# Editing a helical minibinder against a Trametes DUF6699 protein

The surface covered by this binder, on a DUF6699 domain-containing protein from Trametes, was a patch of helices and loops that mixed aromatic rings with polar and positively charged side chains. The 68-residue minibinder laid two helices across it. All structures were predicted and all outcomes computed from their interfaces; nothing was measured.

Target sequence: MESRPKKTVRFVSYPPRSRTPSPASSNASDSWASSSGPSTPPHPFPTHRSPGVAHHSEYPSWQTFAASPPISPNYPAFHSAPAEEPMVDPLLEVLPSPALPLLLWDIMVHPNSIKLGSAHSPTARWLAHADLGRCAARTSVKSSRLPLRKMVLIFPGIPLEVEVTPSAEPFWSSQPLPYVAVGDMLYGLYKALRTSIEHSEFERLDSAWRESLRVAFDQRLRRDPQHHTQNLEHGIRRIDYLGDRRRFLGIRPATRRELPSGRRPEETFVVELGRAS

Starting binder: HSGNLTPAELAAAKSNDIEDIEANINQIKKVIQEIKDDPGPGNVKQGLDHLKPLIDEIISLIKEYLAL

This is the structural model for those sequences.
Amino acid sequence: MESRPKKTVRFVSYPPRSRTPSPASSNASDSWASSSGPSTPPHPFPTHRSPGVAHHSEYPSWQTFAASPPISPNYPAFHSAPAEEPMVDPLLEVLPSPALPLLLWDIMVHPNSIKLGSAHSPTARWLAHADLGRCAARTSVKSSRLPLRKMVLIFPGIPLEVEVTPSAEPFWSSQPLPYVAVGDMLYGLYKALRTSIEHSEFERLDSAWRESLRVAFDQRLRRDPQHHTQNLEHGIRRIDYLGDRRRFLGIRPATRRELPSGRRPEETFVVELGRAS
Amino acid sequence: HSGNLTPAELAAAKSNDIEDIEANINQIKKVIQEIKDDPGPGNVKQGLDHLKPLIDEIISLIKEYLAL
Repeated sequence: MESRPKKTVRFVSYPPRSRTPSPASSNASDSWASSSGPSTPPHPFPTHRSPGVAHHSEYPSWQTFAASPPISPNYPAFHSAPAEEPMVDPLLEVLPSPALPLLLWDIMVHPNSIKLGSAHSPTARWLAHADLGRCAARTSVKSSRLPLRKMVLIFPGIPLEVEVTPSAEPFWSSQPLPYVAVGDMLYGLYKALRTSIEHSEFERLDSAWRESLRVAFDQRLRRDPQHHTQNLEHGIRRIDYLGDRRRFLGIRPATRRELPSGRRPEETFVVELGRAS
Repeated sequence: HSGNLTPAELAAAKSNDIEDIEANINQIKKVIQEIKDDPGPGNVKQGLDHLKPLIDEIISLIKEYLAL
């Protein structure tokens, strides 16, 4: 009867000494991580202008100092601000509507079930080791497109951050890869979302979030009666923030306005999710 | 390396590894069933090609579990 004592929906706690990037700890434990500083929503709108657009005439008018920068850039920056935005691997890229995502994945389901297929095809195939070993994202730096070694994943409207780094022992490669692979992103995201929410972190959420998490948890228990005891022992998990938005649509670079305090735009991505179908 | 994990976190990690092993076994069963349902040579090759990653993941999970 050992599992009975855990029916009280206890939350597993992490060592509080570090905000090691268990995904939800930065969001769910915002009292710890954020109360010291980043809690101020960055005055929400200093940024409704071009992010970091310098100023100057960008070209030969190097000589003219900071004169009237805003208009000058229009001409060459007509294609939007390309230089600092990271590039996402096509397997993970959010596609414009009405295109369907390349990966067929309900994020609550183990990634070994992910199929790669055309938007309208029932003939999808499973991911091979070569797919999992692809570089997930690269810098878009002028002289080189260096593979990223760290990715931070965030979710729209959800206080959740997931940090992903290269696996030390990936099953899709005989040696560690020196970059965040597609497999690292998919499996890292999946594993991070299975992290239980600490009791103290749960209690610091506003009441609307606490209720939403309880509802999502109860629904998850009912959907998986085969593992009821295990799910009850784990308690509320980070995945419960997502509610019914579970279809993976891809990732995209975060905008400056979306950027959490202390995160770099070149390594921060938004996970786009749709409703399960 | 338990220095970074509490006992509760360690138990959860072990439990998750067992769940993941189960998920891989279930996926193997599903792949075999899909081969049986459509035994054309392309589908058979695709299915057999997927079995190796599943087995490799199970092996990796066993190593992780035993190291916890």

Each mutant was made from the best design so far and compared with it.

## N16F

Binder Asn16, in the first helix, lay against target Arg194 and hydrogen-bonded to it and to Arg237. With phenylalanine there, predicted affinity was higher, and N16F was carried forward.

The ring rested on Arg194 without those hydrogen bonds. The binder shifted, also losing the links from its Ser15 and Glu19 to target His234 and Arg237. An aromatic face may suit arginine's flat, charged end, though the contacts alone did not explain the gain.

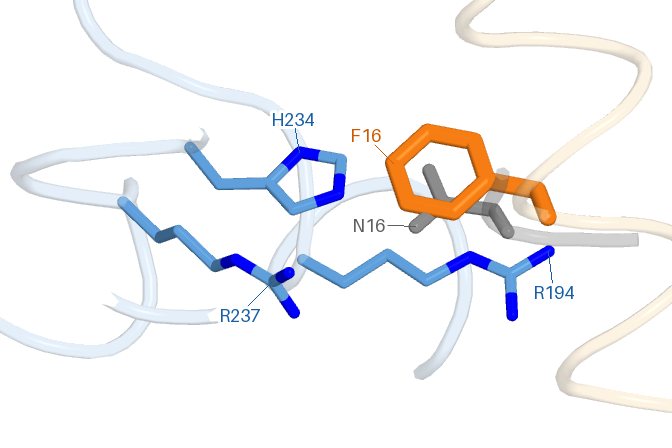
N16F, with the old side chain gray, the new one orange, and target Arg194, His234 and Arg237 blue. Only one of the repeated predictions is pictured each time, with dashes for its possible hydrogen bonds; the text counts only contacts that most of the models share.

## E19L and E34N

In the first helix, Glu19 formed a salt bridge with target Arg194, and Glu34 grazed target Trp126. The mutant was predicted to bind more weakly and was dropped. In a shifted pose, Leu19 only brushed target Gln230, and Asn34 had no stable partner. Removing two acids beside a basic surface may have cost attraction.

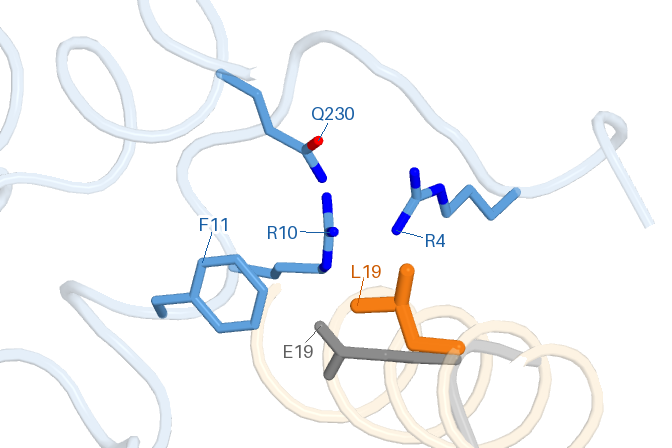
E19L, with the old binder overlaid on the new pose, and target Arg4, Arg10, Phe11 and Gln230.

## D20E and E57V

Binder Asp20 touched target His110 and paired with Arg194. Glu57, in the second helix, hydrogen-bonded to target His110 and Tyr187 and leaned on Phe171. Together the edits were predicted to be damaging. The binder took a different pose, with Glu20 bonded to His110 and Val57 disengaged. Either lost set of contacts could have been responsible.

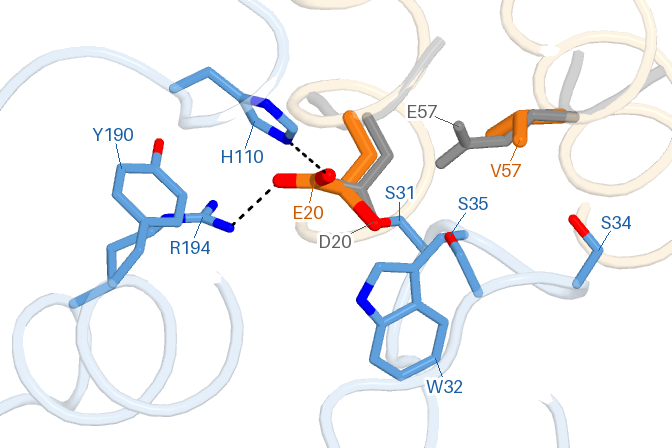
D20E and E57V, with the old binder overlaid on the new pose, and target residues including Trp32, His110, Tyr190 and Arg194.

## N4S and A23D

Binder Asn4, in a loop, had no lasting target contact, while Ala23 sat against target His110 and bonded through its backbone to Asn112. Predicted affinity fell. Ser4 stayed free and Asp23 still met His110, but the pose shifted and binder positions 23 and 24 lost their hydrogen bonds to Asn112. This spot may favor a small side chain.

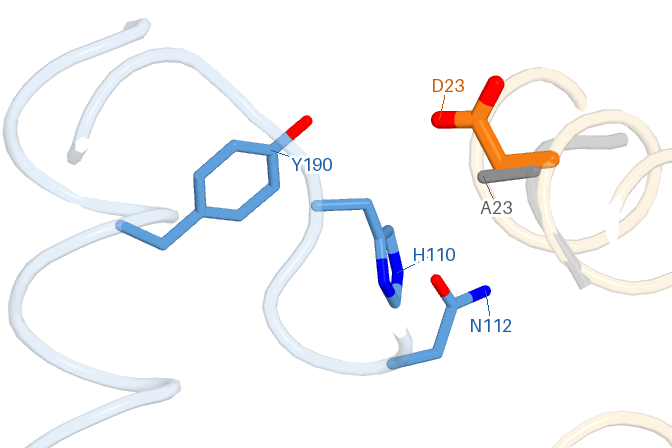
A23D, with the old binder overlaid on the new pose, and target His110, Asn112 and Tyr190.

## Q27M and P53L

Gln27 in the first helix contacted target Asn112 and Trp126, and Pro53 in the second touched target His129. This mutant was predicted to bind more tightly, and both edits joined N16F in the best design so far.

Met27 added target Ser113, while Leu53 nestled among Ala128, His129, Leu132 and Phe171. As the pose adjusted, binder Glu34 paired with target Lys115, and binder Gln46 and His50 bonded to the target backbone at Trp126 and Leu127. Leucine probably filled a partly nonpolar hollow, and removing proline may have steadied the helix, but this mutant alone could not separate the edits.

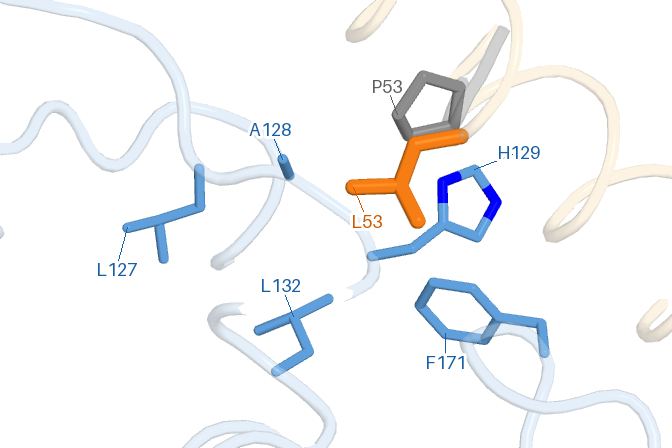
P53L with target Leu127, Ala128, His129, Leu132 and Phe171.

## L53V and E57K

Binder Leu53 occupied that hollow, and Glu57 lay against target Phe171 and Tyr187, hydrogen-bonding to the latter. The pair lowered predicted affinity. Val53 reached only His129, and Lys57 touched both rings without the hydrogen bond. Shorter reach, reversed charge or both could account for the loss.

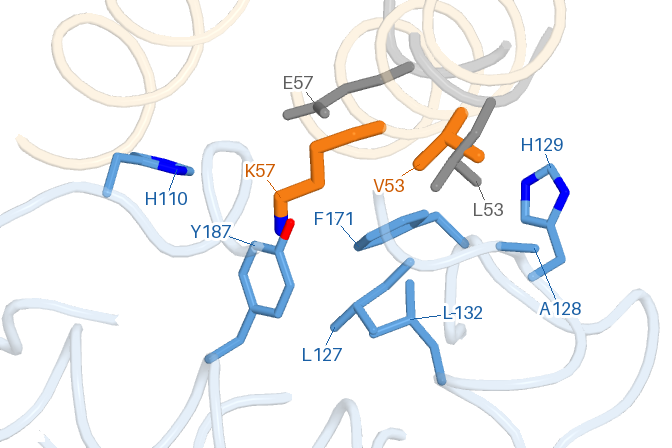
L53V and E57K with target residues including His129, Leu132, Phe171 and Tyr187.

## F16D and H50K

Binder Phe16 rested on target Arg194, while His50 touched target Trp126 and bonded to the backbone of Asn112 and Leu127. The edits were predicted to be tolerated, but offered no gain and were not kept. Asp16 still met Arg194, and Lys50 gave up only the Leu127 bond. A new salt bridge from binder Glu19 to Arg194 may have offset losses, including the one from binder Glu34 to Lys115.

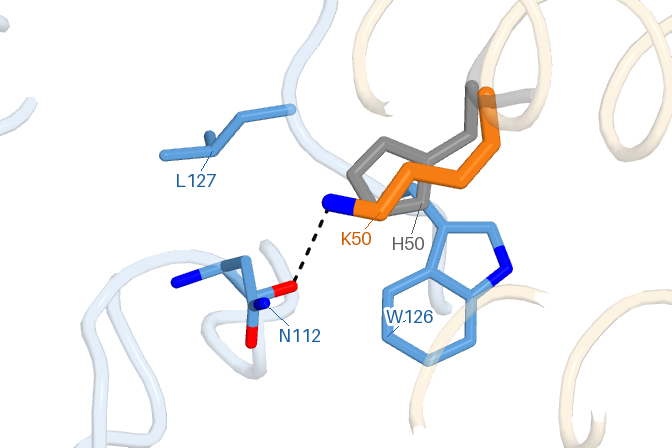
H50K with target Asn112, Trp126 and Leu127.

## E57D

Binder Glu57 reached both target Phe171 and Tyr187. Shortening it left predicted affinity about the same, so glutamate stayed. Asp57 retained only Phe171, suggesting that the Tyr187 hydrogen bond was dispensable, at least while an acid remained here.

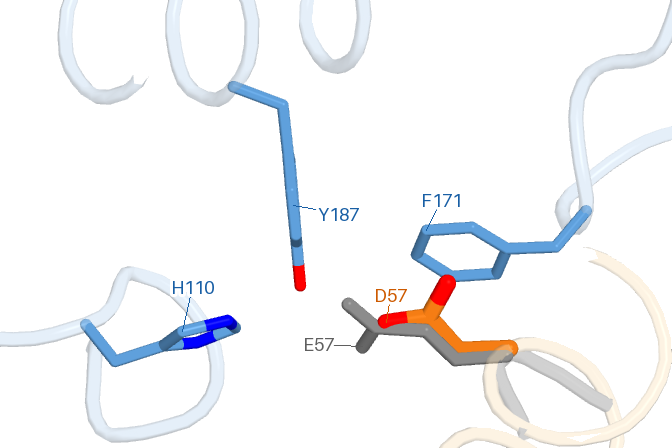
E57D, with the old binder overlaid on the new pose, and target His110, Phe171 and Tyr187.

## N24M and E57G

Binder Asn24 skimmed target His110 and Asn112, and Glu57 engaged target Phe171 and Tyr187. Predicted affinity was far lower. Met24 made fuller contact with its two neighbors, but Gly57 scarcely reached Phe171. Glycine removed the acid and may have loosened the helix, although losing the polar Asn24 could also have mattered.

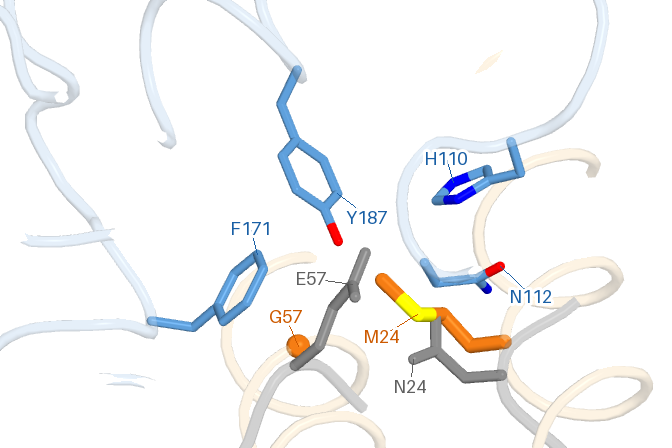
E57G and N24M with target His110, Asn112, Phe171 and Tyr187.

## F16Y

The ring of binder Phe16 lay on target Arg194. Tyrosine was predicted to bind about as tightly and was not adopted. It kept Arg194 and added target Thr195, so the extra hydroxyl seemed to fit without net benefit.

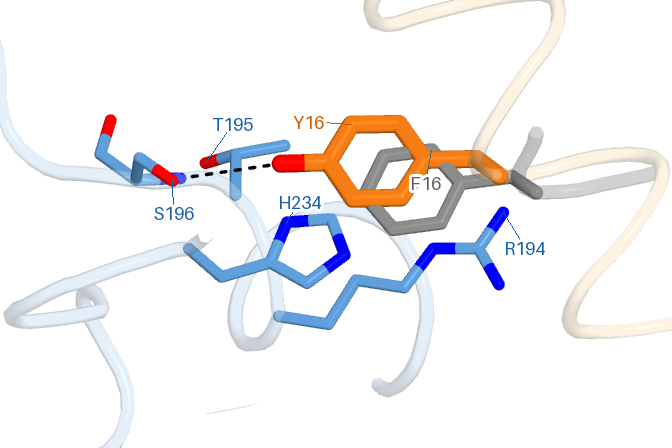
F16Y with target Arg194, Thr195, Ser196 and His234.

## M27Q

Binder Met27 contacted target Asn112, Ser113 and Trp126. Restoring glutamine made little difference to predicted affinity, and methionine was retained. Gln27 touched Asn112 and Trp126 and bonded to the Asn112 backbone. This reversion pointed to P53L as the main source of the earlier joint gain.

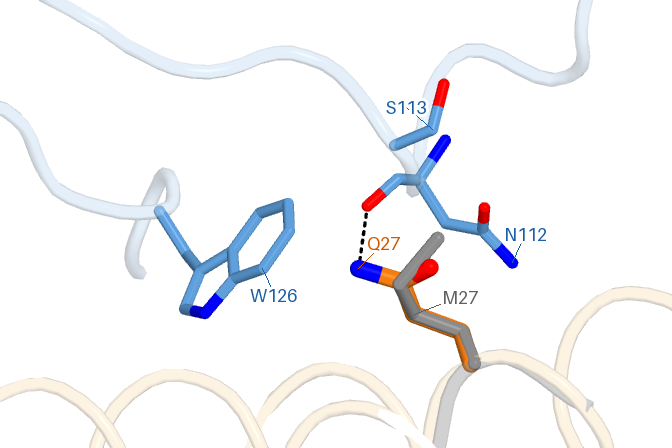
M27Q with target Asn112, Ser113 and Trp126.

## N24L and A67L

Binder Asn24 lightly touched target His110 and Asn112, whereas Ala67, at the end of the second helix, had no regular partner. The mutant was predicted to bind far more weakly.

Leu24 just grazed Asn112, and Leu67 stayed off the target. Binder Asp20, Ala23 and His50 lost polar links to target Arg194, Asn112 and Leu127, respectively, though binder Glu19 gained salt bridges. Both mutants with a nonpolar residue at 24 had fared badly, suggesting a preference for asparagine, but neither isolated that edit.

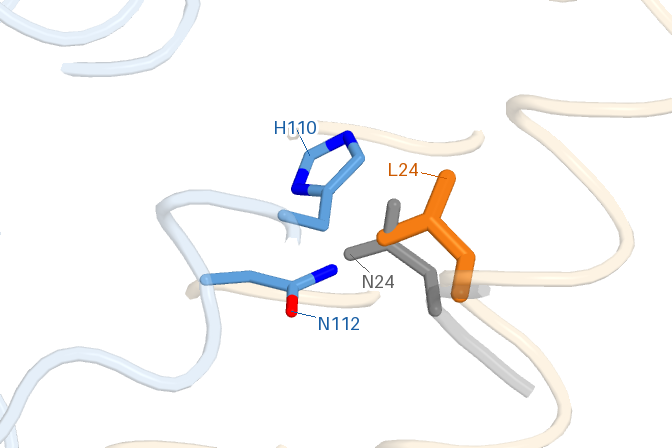
N24L with target His110 and Asn112.

## F16V and A67I

Binder Phe16 leaned on target Arg194, and Ala67 made no steady contact. This combination was predicted to be damaging. Val16 only brushed target Arg194 and His234, while Ile67 found no partner. Short, branched valine probably covered the arginine poorly, though an effect of Ile67 could not be excluded.

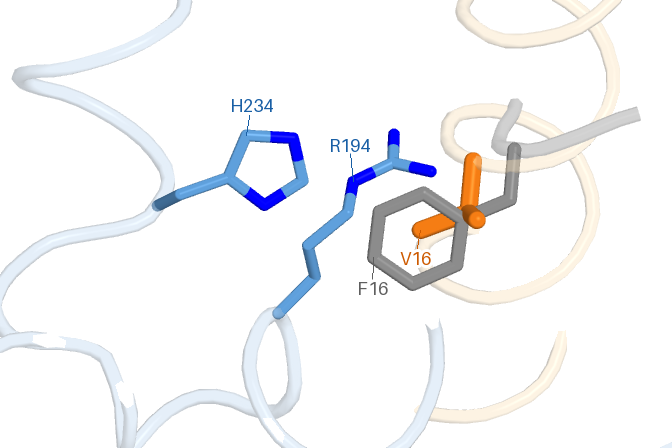
F16V with target Arg194 and His234.

## Q46F

In the second helix, Gln46 lay against target Arg125 and bonded to the Trp126 backbone. Predicted affinity was essentially unchanged, and glutamine stayed. Phe46 kept Arg125 without the bond, and a shift brought binder Leu53 against target Trp172, perhaps in compensation.

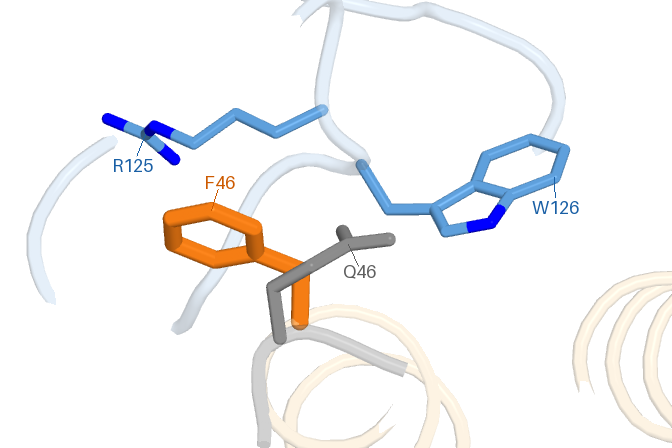
Q46F with target Arg125 and Trp126.

## L54N

Binder Leu54 pressed against target Asn112. Asparagine was predicted to be tolerated but was not carried forward. Asn54 hardly reached Asn112, while binder Asn24 regained its hydrogen bond to that residue, which may have evened the exchange.

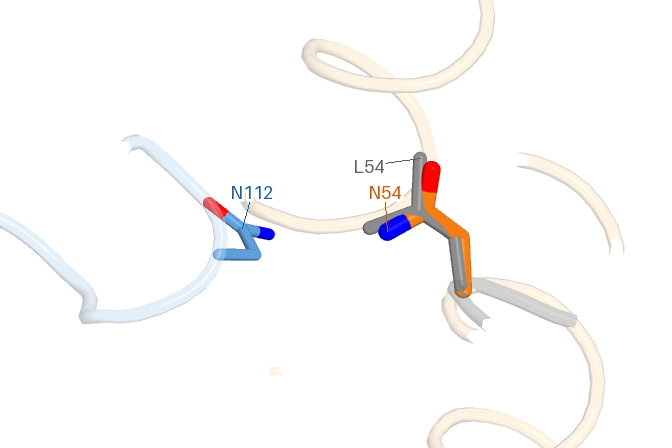
L54N with target Asn112.

## A23H and L53R

Binder Ala23 met target His110 and Asn112, and Leu53 sat in the hollow by target Leu132 and Phe171. Predicted affinity was lower. His23 kept both partners. Arg53 lost target Ala128 but bonded to Tyr187 and the Leu127 backbone, while binder His50 lost its own Leu127 bond. Partly burying a charge, or crowding position 23, may have outweighed the new bonds.

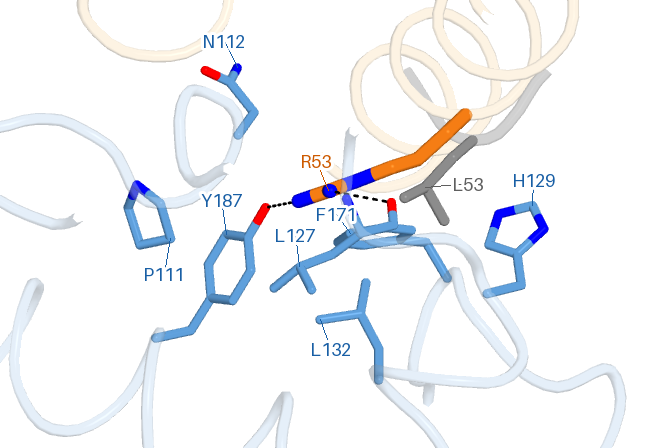
L53R with target residues including Leu127, His129, Leu132, Phe171 and Tyr187.

## Final design: N16F, Q27M and P53L

The overall best design carried these three edits and was predicted to bind far more tightly than the start, with a confidently modelled interface.

Final binder: HSGNLTPAELAAAKSFDIEDIEANINMIKKVIQEIKDDPGPGNVKQGLDHLKLLIDEIISLIKEYLAL

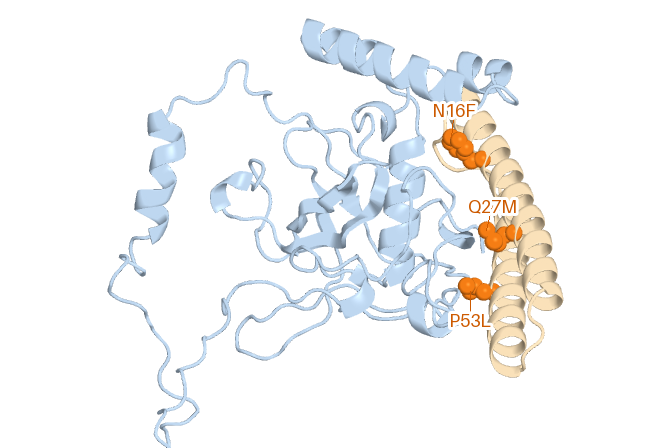
The final complex, with the target pale blue, the binder pale orange, and the N16F, Q27M and P53L side chains as orange spheres.

## What the target wanted from a binder

The predictions favored leucine at binder position 53, among target Ala128, His129, Leu132 and Phe171, and an aromatic ring at 16 against target Arg194, although aspartate there was tolerated alongside H50K. Paired edits more tentatively supported keeping binder Asp20 by Arg194, a small Ala23 and polar Asn24 by target His110 and Asn112, and an acid at 57 by Phe171. Binder positions 27, 31, 34, 46 and 50 surrounded target Trp126. Of these, 27, 46 and 50 accepted the alternatives tried, as did 54 beside Asn112.

The predictions disfavored mutants with valine at 16 or 53, arginine at 53, larger residues at 23, nonpolar residues at 24, no acid at 57, or the joint loss of the acids at 19 and 34. Each of these came from a double mutant, so none could be blamed on one edit with certainty.